Editing an antibody Fv against a DUF4177 protein

The target is a DUF4177 domain-containing protein from Chloroflexota.

Target sequence: MAKWEYLVRVFVCDKEDEVAVSYIMQEYPDRDWKELPKYDLLSLEAWLNQCGAEGWELVRLEPVDSVGKNGDLGFIYPQVNTWRHQHLCVFKRPAAAL

Starting Fv (heavy chain H: and light chain L:, each numbered sequentially): VH: DVQLQESGPSLVKPSQTLSLTCSVTGDTLRIGAVSWIRKFPGNRLEYMGYVSPGGKTSYNPSLKSRISITRDTSKNQYYLDLNSVTTEDTATYYCANLTGRYWGQGTLVTVSA VL: DIVLTQSPATLSVTPGNSVSLSCRASQSVKSNLHWYQQKSHESPRLLIKYVDVLESGIPSRFRGRGRGTRFRLSINSVETEDFGMYFCQQRYRGSFTFGGGTKLEIK

Modelled complex:
Amino acid sequence: MAKWEYLVRVFVCDKEDEVAVSYIMQEYPDRDWKELPKYDLLSLEAWLNQCGAEGWELVRLEPVDSVGKNGDLGFIYPQVNTWRHQHLCVFKRPAAAL
Amino acid sequence: DVQLQESGPSLVKPSQTLSLTCSVTGDTLRIGAVSWIRKFPGNRLEYMGYVSPGGKTSYNPSLKSRISITRDTSKNQYYLDLNSVTTEDTATYYCANLTGRYWGQGTLVTVSA
Amino acid sequence: DIVLTQSPATLSVTPGNSVSLSCRASQSVKSNLHWYQQKSHESPRLLIKYVDVLESGIPSRFRGRGRGTRFRLSINSVETEDFGMYFCQQRYRGSFTFGGGTKLEIK
């Protein structure tokens, strides 16, 4: 019977993130990193594939507005019409046998 | 909060294989690709190659016939193997992430009979 | 492969003065030119990425600029901790390469 371990993170889509820079350089060598938006979606792709290389499967991806001082996640008001660069990400993978 | 540390022999005989390990500790999901760089006597730096999280490699053409860079995902370790070494391979060997933000302290490897 | 030529090989300066270091590429590297500092017995330290983007924690007296195949690192009002080796690196196509370095030393 397989058991699961979970990874929960708030991820910021920042092209300056180390994983994003490495991934874009390797997988999209003809793209000009400086011309990409700061919060380009390739940064999210990079992080999902980094986690995937470690065996993590994405279970849930949810945009979040902010993280409060007590860890509270901000919600998006209905009237807000701006793209969000932060995501709550939940991953799982098979736990090592005991 | 990411650390890299090189380990391996400090002395290797000519014609043998130089084998080094880079151990990554801390938030290993933030490291990305890992590369090997060496510094020769006389302060010349040479980029040797890298391995991606998915196992994709890229090598310096001058080393391609005798270099192998691999990783063990379960151990957060990255390996450099350099075959058929000569005294000209004497250098300080560094592992670093691909963008050069995080570096190990380096390890001096001497190739001598 | 892309050759990076740094000049001068050695630059002597009195602290408080400003300096500029050169890096020339044998062919265009677009914006894929980076600068490192290495002091004695230390690992290289990234200073500037993508020509002119200052790495976090690096003092603002360091500035990069460049176009085409020509790039420069400027240090405004050199401080005593700035002495050491400086390397440019390209990470554009083929194998990544380093320049031969410029030694910045006290005059």

Every structure and binding outcome here comes from prediction, and nothing has been measured.

1. The first mutant combines H:G32L in CDR-H1 with H:S52N in CDR-H2. H:Gly32 sits loosely by target Val19, Ser22 and Gln50, and H:Ser52 grazes target Gln26. The modelled interface holds level, so the starting design remains the template. H:Leu32 only brushes target Glu18, while H:Asn52 hydrogen-bonds to Gln26 and L:Lys30 reaches target Asp30 and Asp32. These gains may be cancelled by H:Leu29 and H:Arg71 letting go of target Glu54.

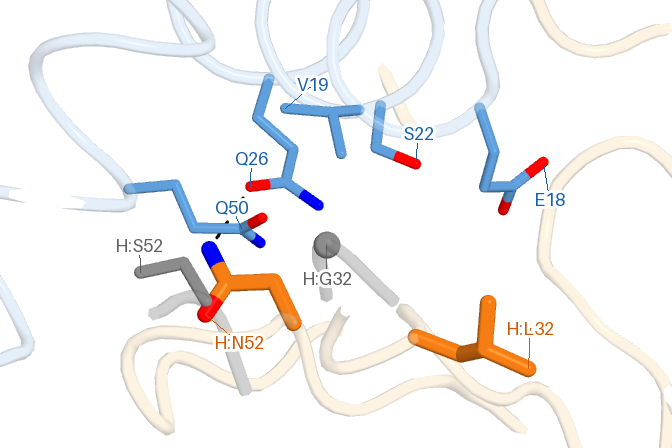
H:S52N and H:G32L, with old side chains in gray, new ones in orange, and target Glu18, Val19, Ser22, Gln26 and Gln50 in blue. Dashes in these pictures mark polar contacts in a single prediction; the text follows the consensus of the predictions, so the two can differ.

2. H:L98V shortens a CDR-H3 leucine that lies against target Ser22, Met25 and Gln26. Little changes in the quality of the modelled interface, and the edit is not kept. Valine still covers Ser22 and Met25 but no longer reaches Gln26. A new hydrogen bond from the H:Ala33 backbone to Ser22 may help make up the difference.

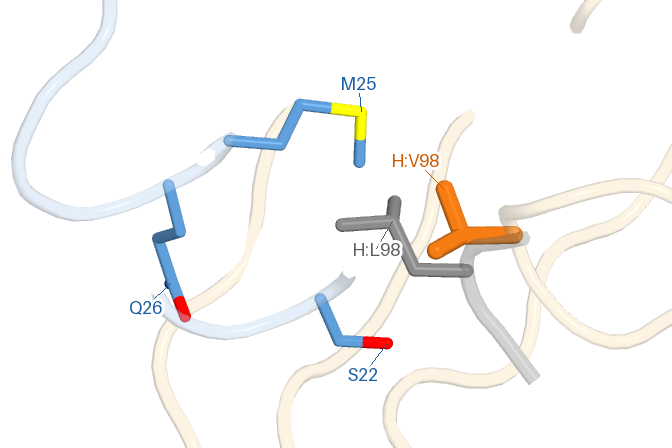
H:L98V beside target Ser22, Met25 and Gln26.

3. H:P53S replaces a CDR-H2 proline resting on target Gln50, and L:R93N replaces a CDR-L3 arginine paired with target Asp30. The modelled interface neither improves nor deteriorates, so the template stays. H:Ser53 and the H:Ile31 backbone now hydrogen-bond to Gln50. In the light chain, the salt bridge is gone, as is the bond from L:Ser31 to target Asp32, which suggests an even trade.

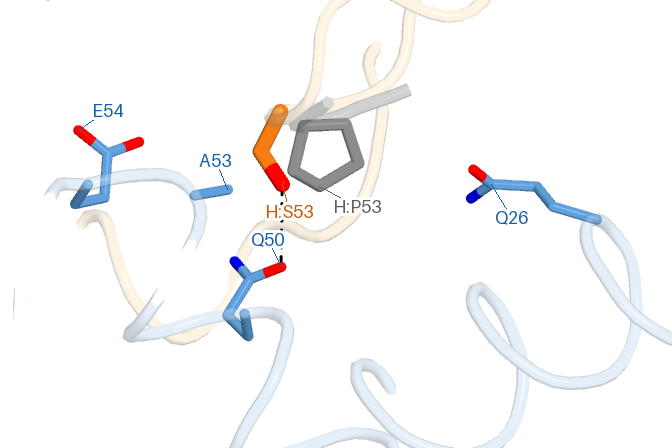
H:P53S with target Gln26, Gln50, Ala53 and Glu54.

4. In CDR-L1, L:S31D alters a serine that hydrogen-bonds to target Asp32 and touches target Lys34. The modelled interface comes out about the same, and serine stays. Aspartate keeps the Lys34 contact without forming a salt bridge and gives up the bond to Asp32, which therefore seems to matter little.

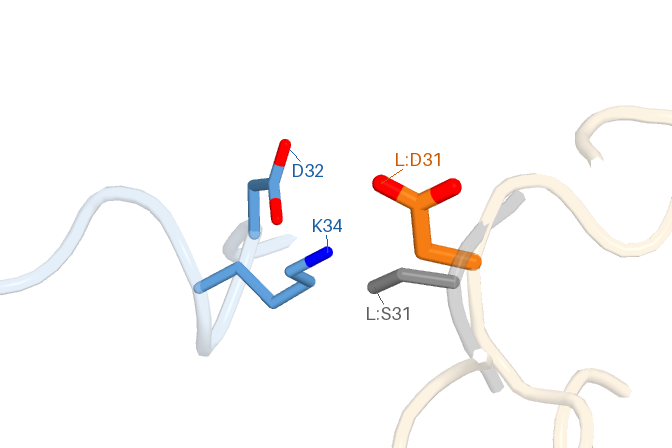
L:S31D near target Asp32 and Lys34.

5. H:Y50K changes a CDR-H2 tyrosine lying against target Gln26, while L:R93F changes the arginine paired with target Asp30. The modelled interface deteriorates, and both edits are dropped. H:Lys50 hardly reaches Gln26, L:Phe93 finds no lasting partner, and H:Leu29 leaves target Glu54. Losing aromatic packing together with a salt bridge probably outweighs new hydrogen bonds to target Ser22 and Gln26, though the effects of the edits cannot be separated.

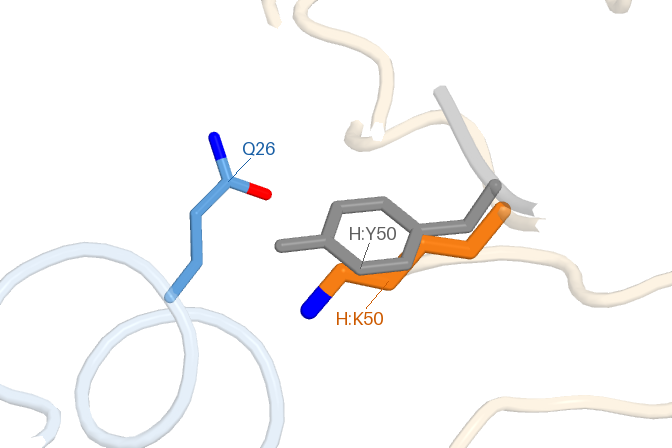
H:Y50K next to target Gln26.

6. H:L29S puts a small polar residue in place of the CDR-H1 leucine that leans on target Glu54. There is no real change for the modelled interface, and the template is retained. Serine makes no steady contact with the target, so the leucine's packing appears dispensable in this template.

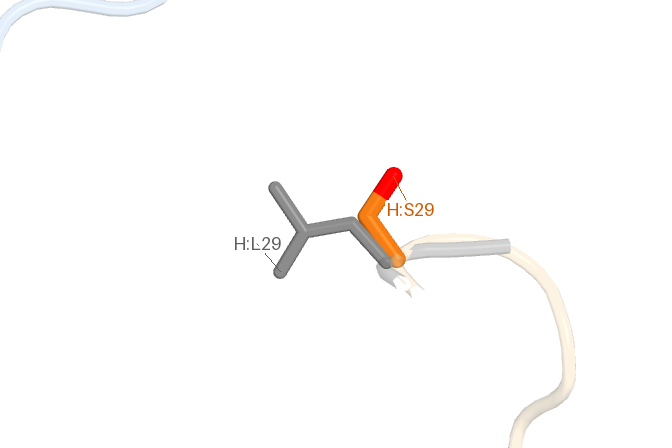
H:L29S, with the old binder laid onto the new pose and no target residue near enough to draw.

7. This mutant joins H:P53S with H:L98F. The proline contacts target Gln50, and the leucine contacts target Ser22, Met25 and Gln26. The modelled interface improves, and the pair is carried into a new template. H:Phe98 spreads across target Glu18, Val21, Ser22 and Met25, and its backbone hydrogen-bonds to Glu18, as do the backbones of H:Gly32 and H:Ala33. H:Ser53 and the H:Ile31 backbone again bond to Gln50. A broad ring plausibly covers this helix face better than leucine or valine does. H:P53S brought no net gain in mutant 3, which hints at the phenylalanine, but neither edit is tested alone.

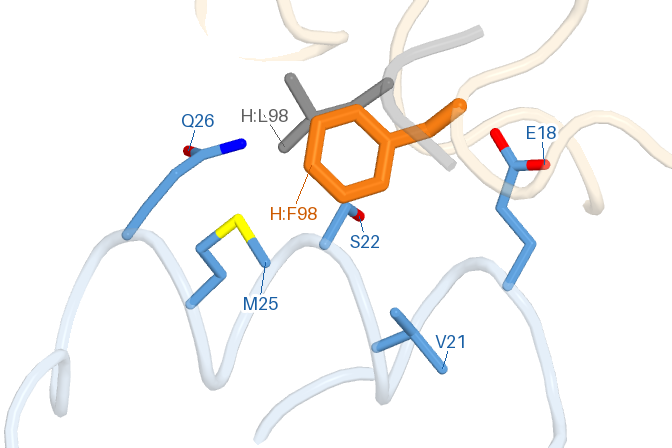
H:L98F against target Glu18, Val21, Ser22, Met25 and Gln26.

8. H:I31R adds a charge in CDR-H1, where the isoleucine's backbone hydrogen-bonds to target Gln50. With it, the modelled interface deteriorates, so isoleucine stays. Arginine keeps the backbone bond and forms a salt bridge with target Glu54, but framework residue H:Arg71 loses its own bridge to that glutamate. The backbones of H:Ala33 and H:Phe98 also release target Glu18. The new charge seems merely to displace an existing partner while unsettling nearby loops.

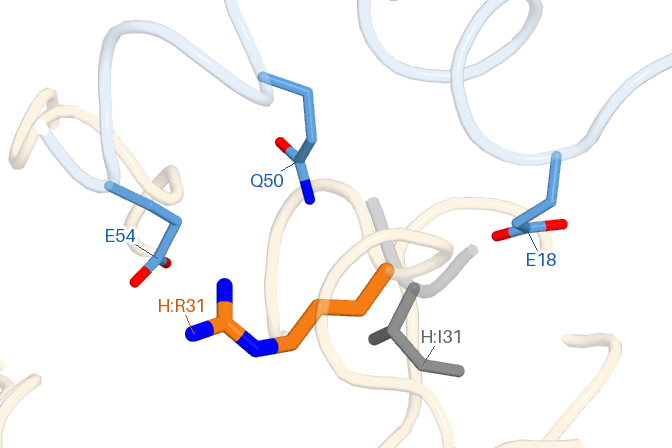
H:I31R with target Glu18, Gln50 and Glu54.

9. H:R30D reverses the charge of a CDR-H1 arginine paired with target Asp17, and L:K30Y replaces a CDR-L1 lysine that skims target Asp30 and Asp32. The result is a deterioration of the modelled interface, and neither edit is kept. H:Asp30 pairs with target Arg9 instead, L:Tyr30 has no stable contact, and H:Phe98 loses its packing against target Glu18. The replacement salt bridge may hold the loop less well, although the tyrosine could also contribute.

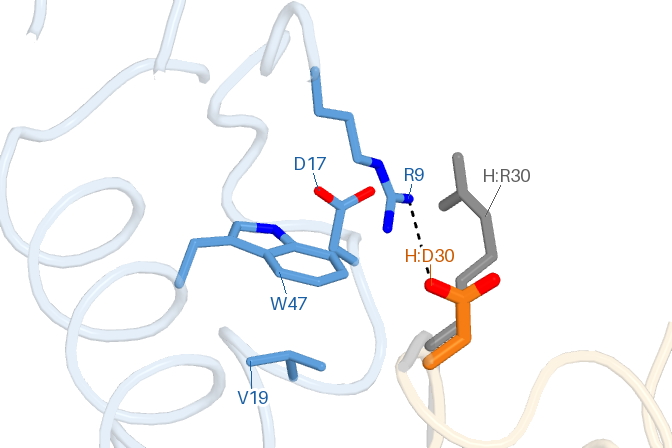
H:R30D among target Arg9, Asp17, Val19 and Trp47.

10. H:K56P changes a CDR-H2 lysine in light contact with target Gln26, and L:D52S changes the CDR-L2 aspartate paired with target Lys34. The modelled interface deteriorates sharply, leaving the template as it is. The Fv can no longer be placed reliably on the target, so there are no new contacts to interpret. Proline could distort its loop and serine cannot supply the lost charge, but both explanations are guesses.

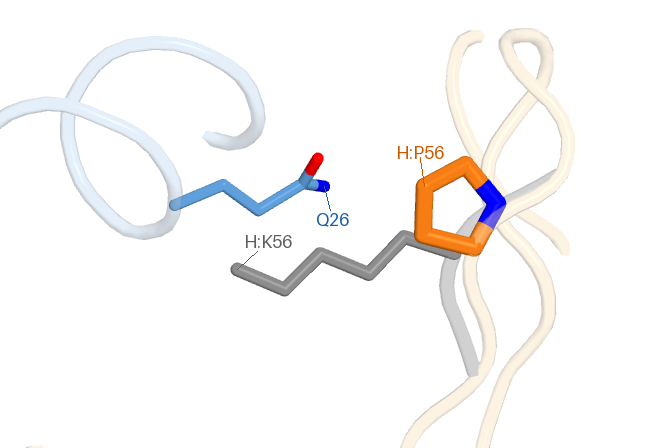
H:K56P near target Gln26, with the mutant laid onto the template's pose.

11. H:R30H is a single edit to the arginine that bridges to target Asp17. Here the modelled interface deteriorates, and arginine is retained. Histidine settles against target Trp47 with no salt bridge, and the backbone from H:Ile31 to H:Ala33 loses its hydrogen bonds to target Gln50 and Glu18. Together with mutant 9, this suggests that a long, positive side chain helps position CDR-H1.

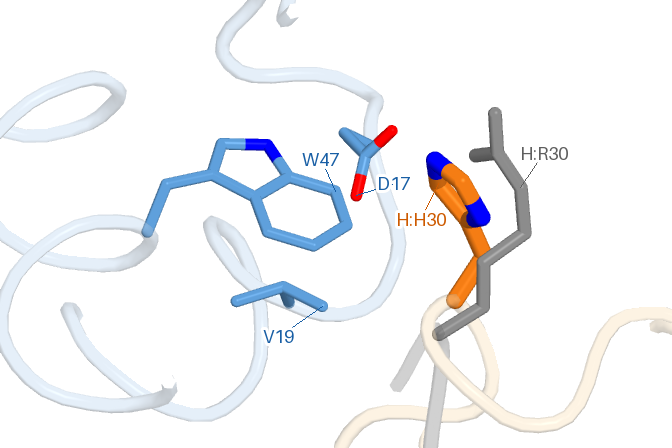
H:R30H with target Asp17, Val19 and Trp47.

12. H:G32Q gives a side chain to the glycine whose backbone bonds to target Glu18. The modelled interface improves, making this mutant the template. Glutamine fits against target Val19, Ser22 and Gln50 and hydrogen-bonds to target Gln26. H:Lys56 and H:Phe98 also gain contacts with Gln26, and H:Arg101 closes onto Glu18, although some backbone bonds to Glu18 go. Glutamine probably fills empty space while offering an amide to polar surroundings. The leucine in mutant 1 has no such group, though it also came with a different template and a second edit.

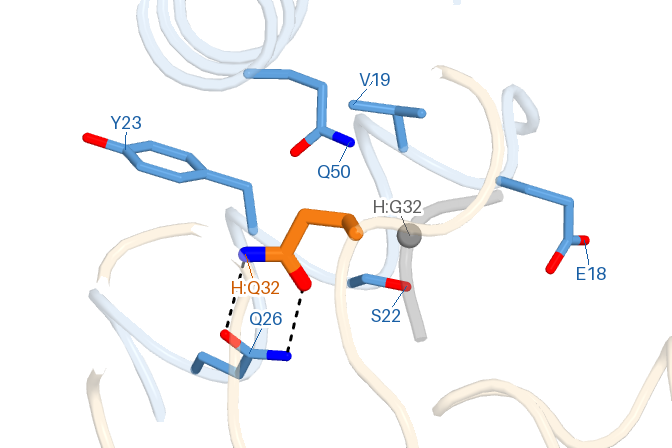
H:G32Q among target Glu18, Val19, Ser22, Tyr23, Gln26 and Gln50.

13. H:I31L is paired with H:T99N in CDR-H3. The isoleucine's backbone bonds to target Gln50, while the threonine hydrogen-bonds to target Glu18 and touches target Val21. A large deterioration of the modelled interface follows, and both edits are discarded. H:Asn99 is actually well connected, bonding to target Glu18 and Ser22. However, H:Leu31 scarcely meets Gln50, H:Gln32 switches its hydrogen bond from target Gln26 to Gln50, and H:Arg101 loses its salt bridge with Glu18. The added bonds apparently come at the expense of more valuable ones, and either edit could be responsible.

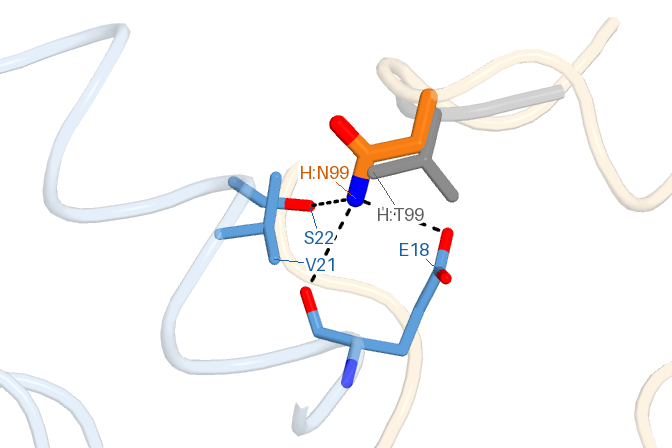
H:T99N beside target Glu18, Val21 and Ser22.

14. H:N97R replaces a CDR-H3 asparagine hydrogen-bonded to target Glu18, and L:Y50D replaces a CDR-L2 tyrosine nestled against target Val21, Trp33 and Lys34. The modelled interface deteriorates severely, and the template stands. H:Arg97 forms a salt bridge with Glu18, but the Fv shifts, H:Gln32 leaves target Val19 and Ser22, and L:Asp50 ends up near the like charge of target Glu16. Lost aromatic packing and charge repulsion are likely causes, and the arginine's bulk may add to them.

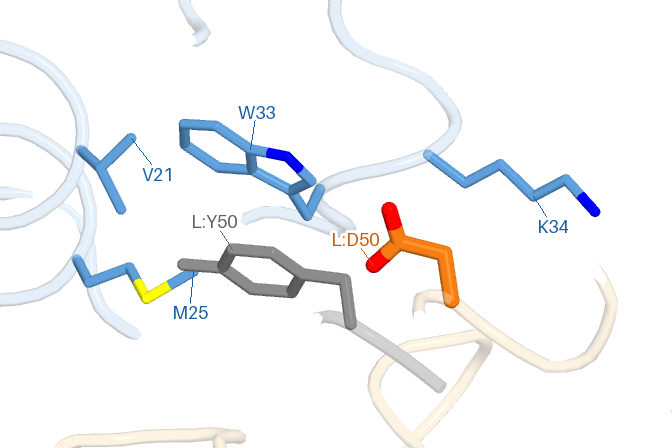
L:Y50D with target Val21, Met25, Trp33 and Lys34.

15. L:Y50D now accompanies H:A33P in CDR-H1. The tyrosine covers target Val21, Trp33 and Lys34, and the alanine only just reaches target Gln26. Again the modelled interface deteriorates greatly, and neither edit survives. The pose moves, with H:Pro33 against target Glu18 and Ser22, L:Asp50 holding only Lys34, and H:Gln32 off target Val19 and Ser22. The shared loss of L:Tyr50 is the simplest explanation for this mutant and the previous one, though neither isolates it.

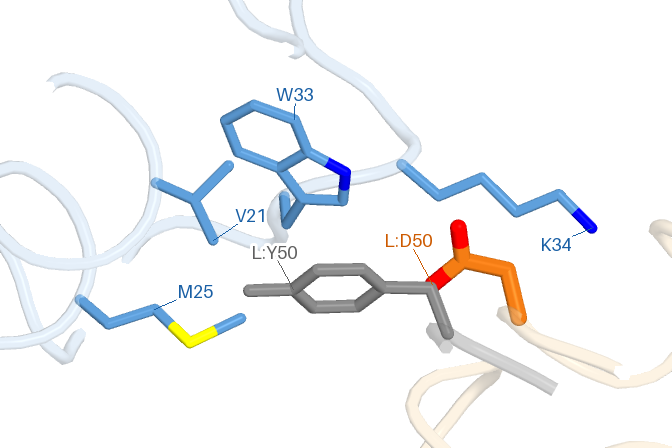
L:Y50D in this mutant, shown with target Val21, Met25, Trp33 and Lys34.

16. H:R101P replaces the CDR-H3 arginine that lies along target Glu18 and forms a salt bridge with it. The modelled interface deteriorates steeply, so arginine stays. Proline still touches Glu18 but cannot balance its charge, and H:Thr99 loses its hydrogen bond there too. The polar network around Glu18 thus looks important, although proline's constraint on the backbone may be part of the cost.

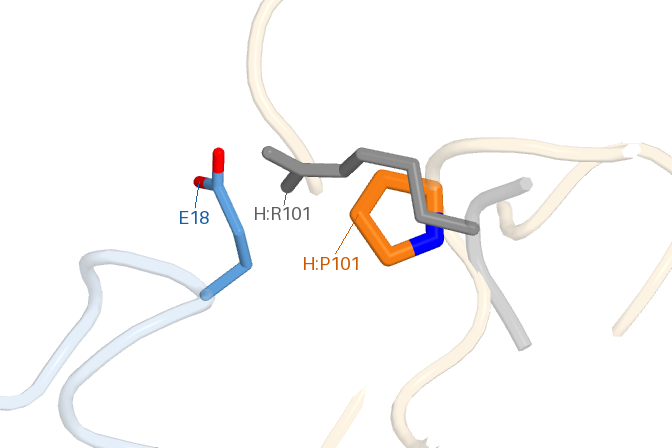
H:R101P next to target Glu18.

17. H:L29N alters a leucine that, in this template, rests on target Glu54 and bonds through its backbone to target Gln50. The modelled interface deteriorates by a wide margin, and the edit is dropped. Asparagine makes only glancing contact with target Val19 and Gln50. H:Ile31 and H:Ser53 lose their bonds to Gln50, and H:Gln32 loses its bond to target Gln26. Since serine was tolerated in mutant 6, leucine may have become a support for the remodelled CDR-H1, or asparagine may be particularly disruptive.

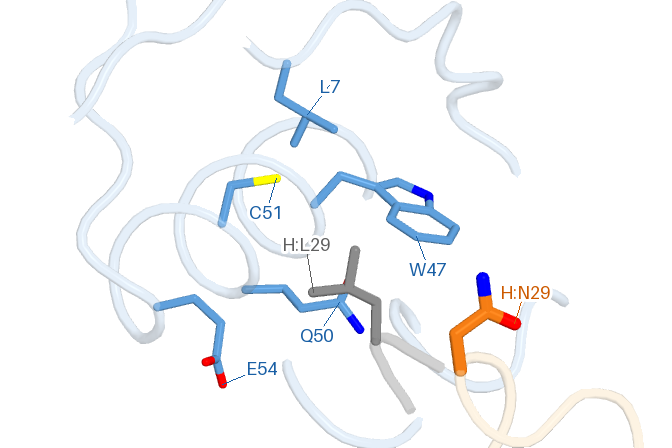
H:L29N with target Leu7, Trp47, Gln50, Cys51 and Glu54.

The best design overall is mutant 12, carrying H:G32Q, H:P53S and H:L98F with an unchanged light chain. Its modelled interface is far better than the starting one and is predicted with moderate confidence.

Final sequence: VH: DVQLQESGPSLVKPSQTLSLTCSVTGDTLRIQAVSWIRKFPGNRLEYMGYVSSGGKTSYNPSLKSRISITRDTSKNQYYLDLNSVTTEDTATYYCANFTGRYWGQGTLVTVSA VL: DIVLTQSPATLSVTPGNSVSLSCRASQSVKSNLHWYQQKSHESPRLLIKYVDVLESGIPSRFRGRGRGTRFRLSINSVETEDFGMYFCQQRYRGSFTFGGGTKLEIK

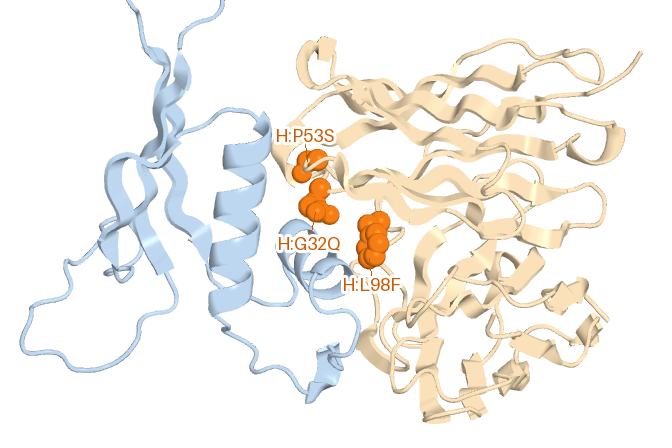
The final complex, with the target in pale blue, the binder in pale orange, and the side chains from H:G32Q, H:P53S and H:L98F as orange spheres.

For this target, the predictions favor a binder that covers the helix running from Glu18 to Glu27 and reaches across to Gln50. The clearest gain comes from glutamine at H:32, which is long enough to fill the space by target Val19 and Ser22 and can hydrogen-bond to Gln26. An aromatic ring at H:98 and a small hydroxyl side chain at H:53 are favored as a pair. Target Glu18 appears best served by the positive charge of H:Arg101, with the compact polar side chains of H:Asn97 and H:Thr99 alongside.

Around that centre, the predictions favor keeping H:Arg30 for target Asp17, and hydrophobic H:Leu29 and H:Ile31 in the loop facing target Gln50. Paired edits also point, less directly, to aromatic L:Tyr50 against target Val21 and Trp33, acidic L:Asp52 for target Lys34, and aromatic H:Tyr50 against target Gln26. The things to avoid are proline at H:101, probably an acid at L:50 or new prolines in the other contact loops, and a positive charge that competes with H:Arg71 for target Glu54. An added salt bridge or hydrogen bond often brings no predicted benefit here when neighbouring residues lose theirs in exchange.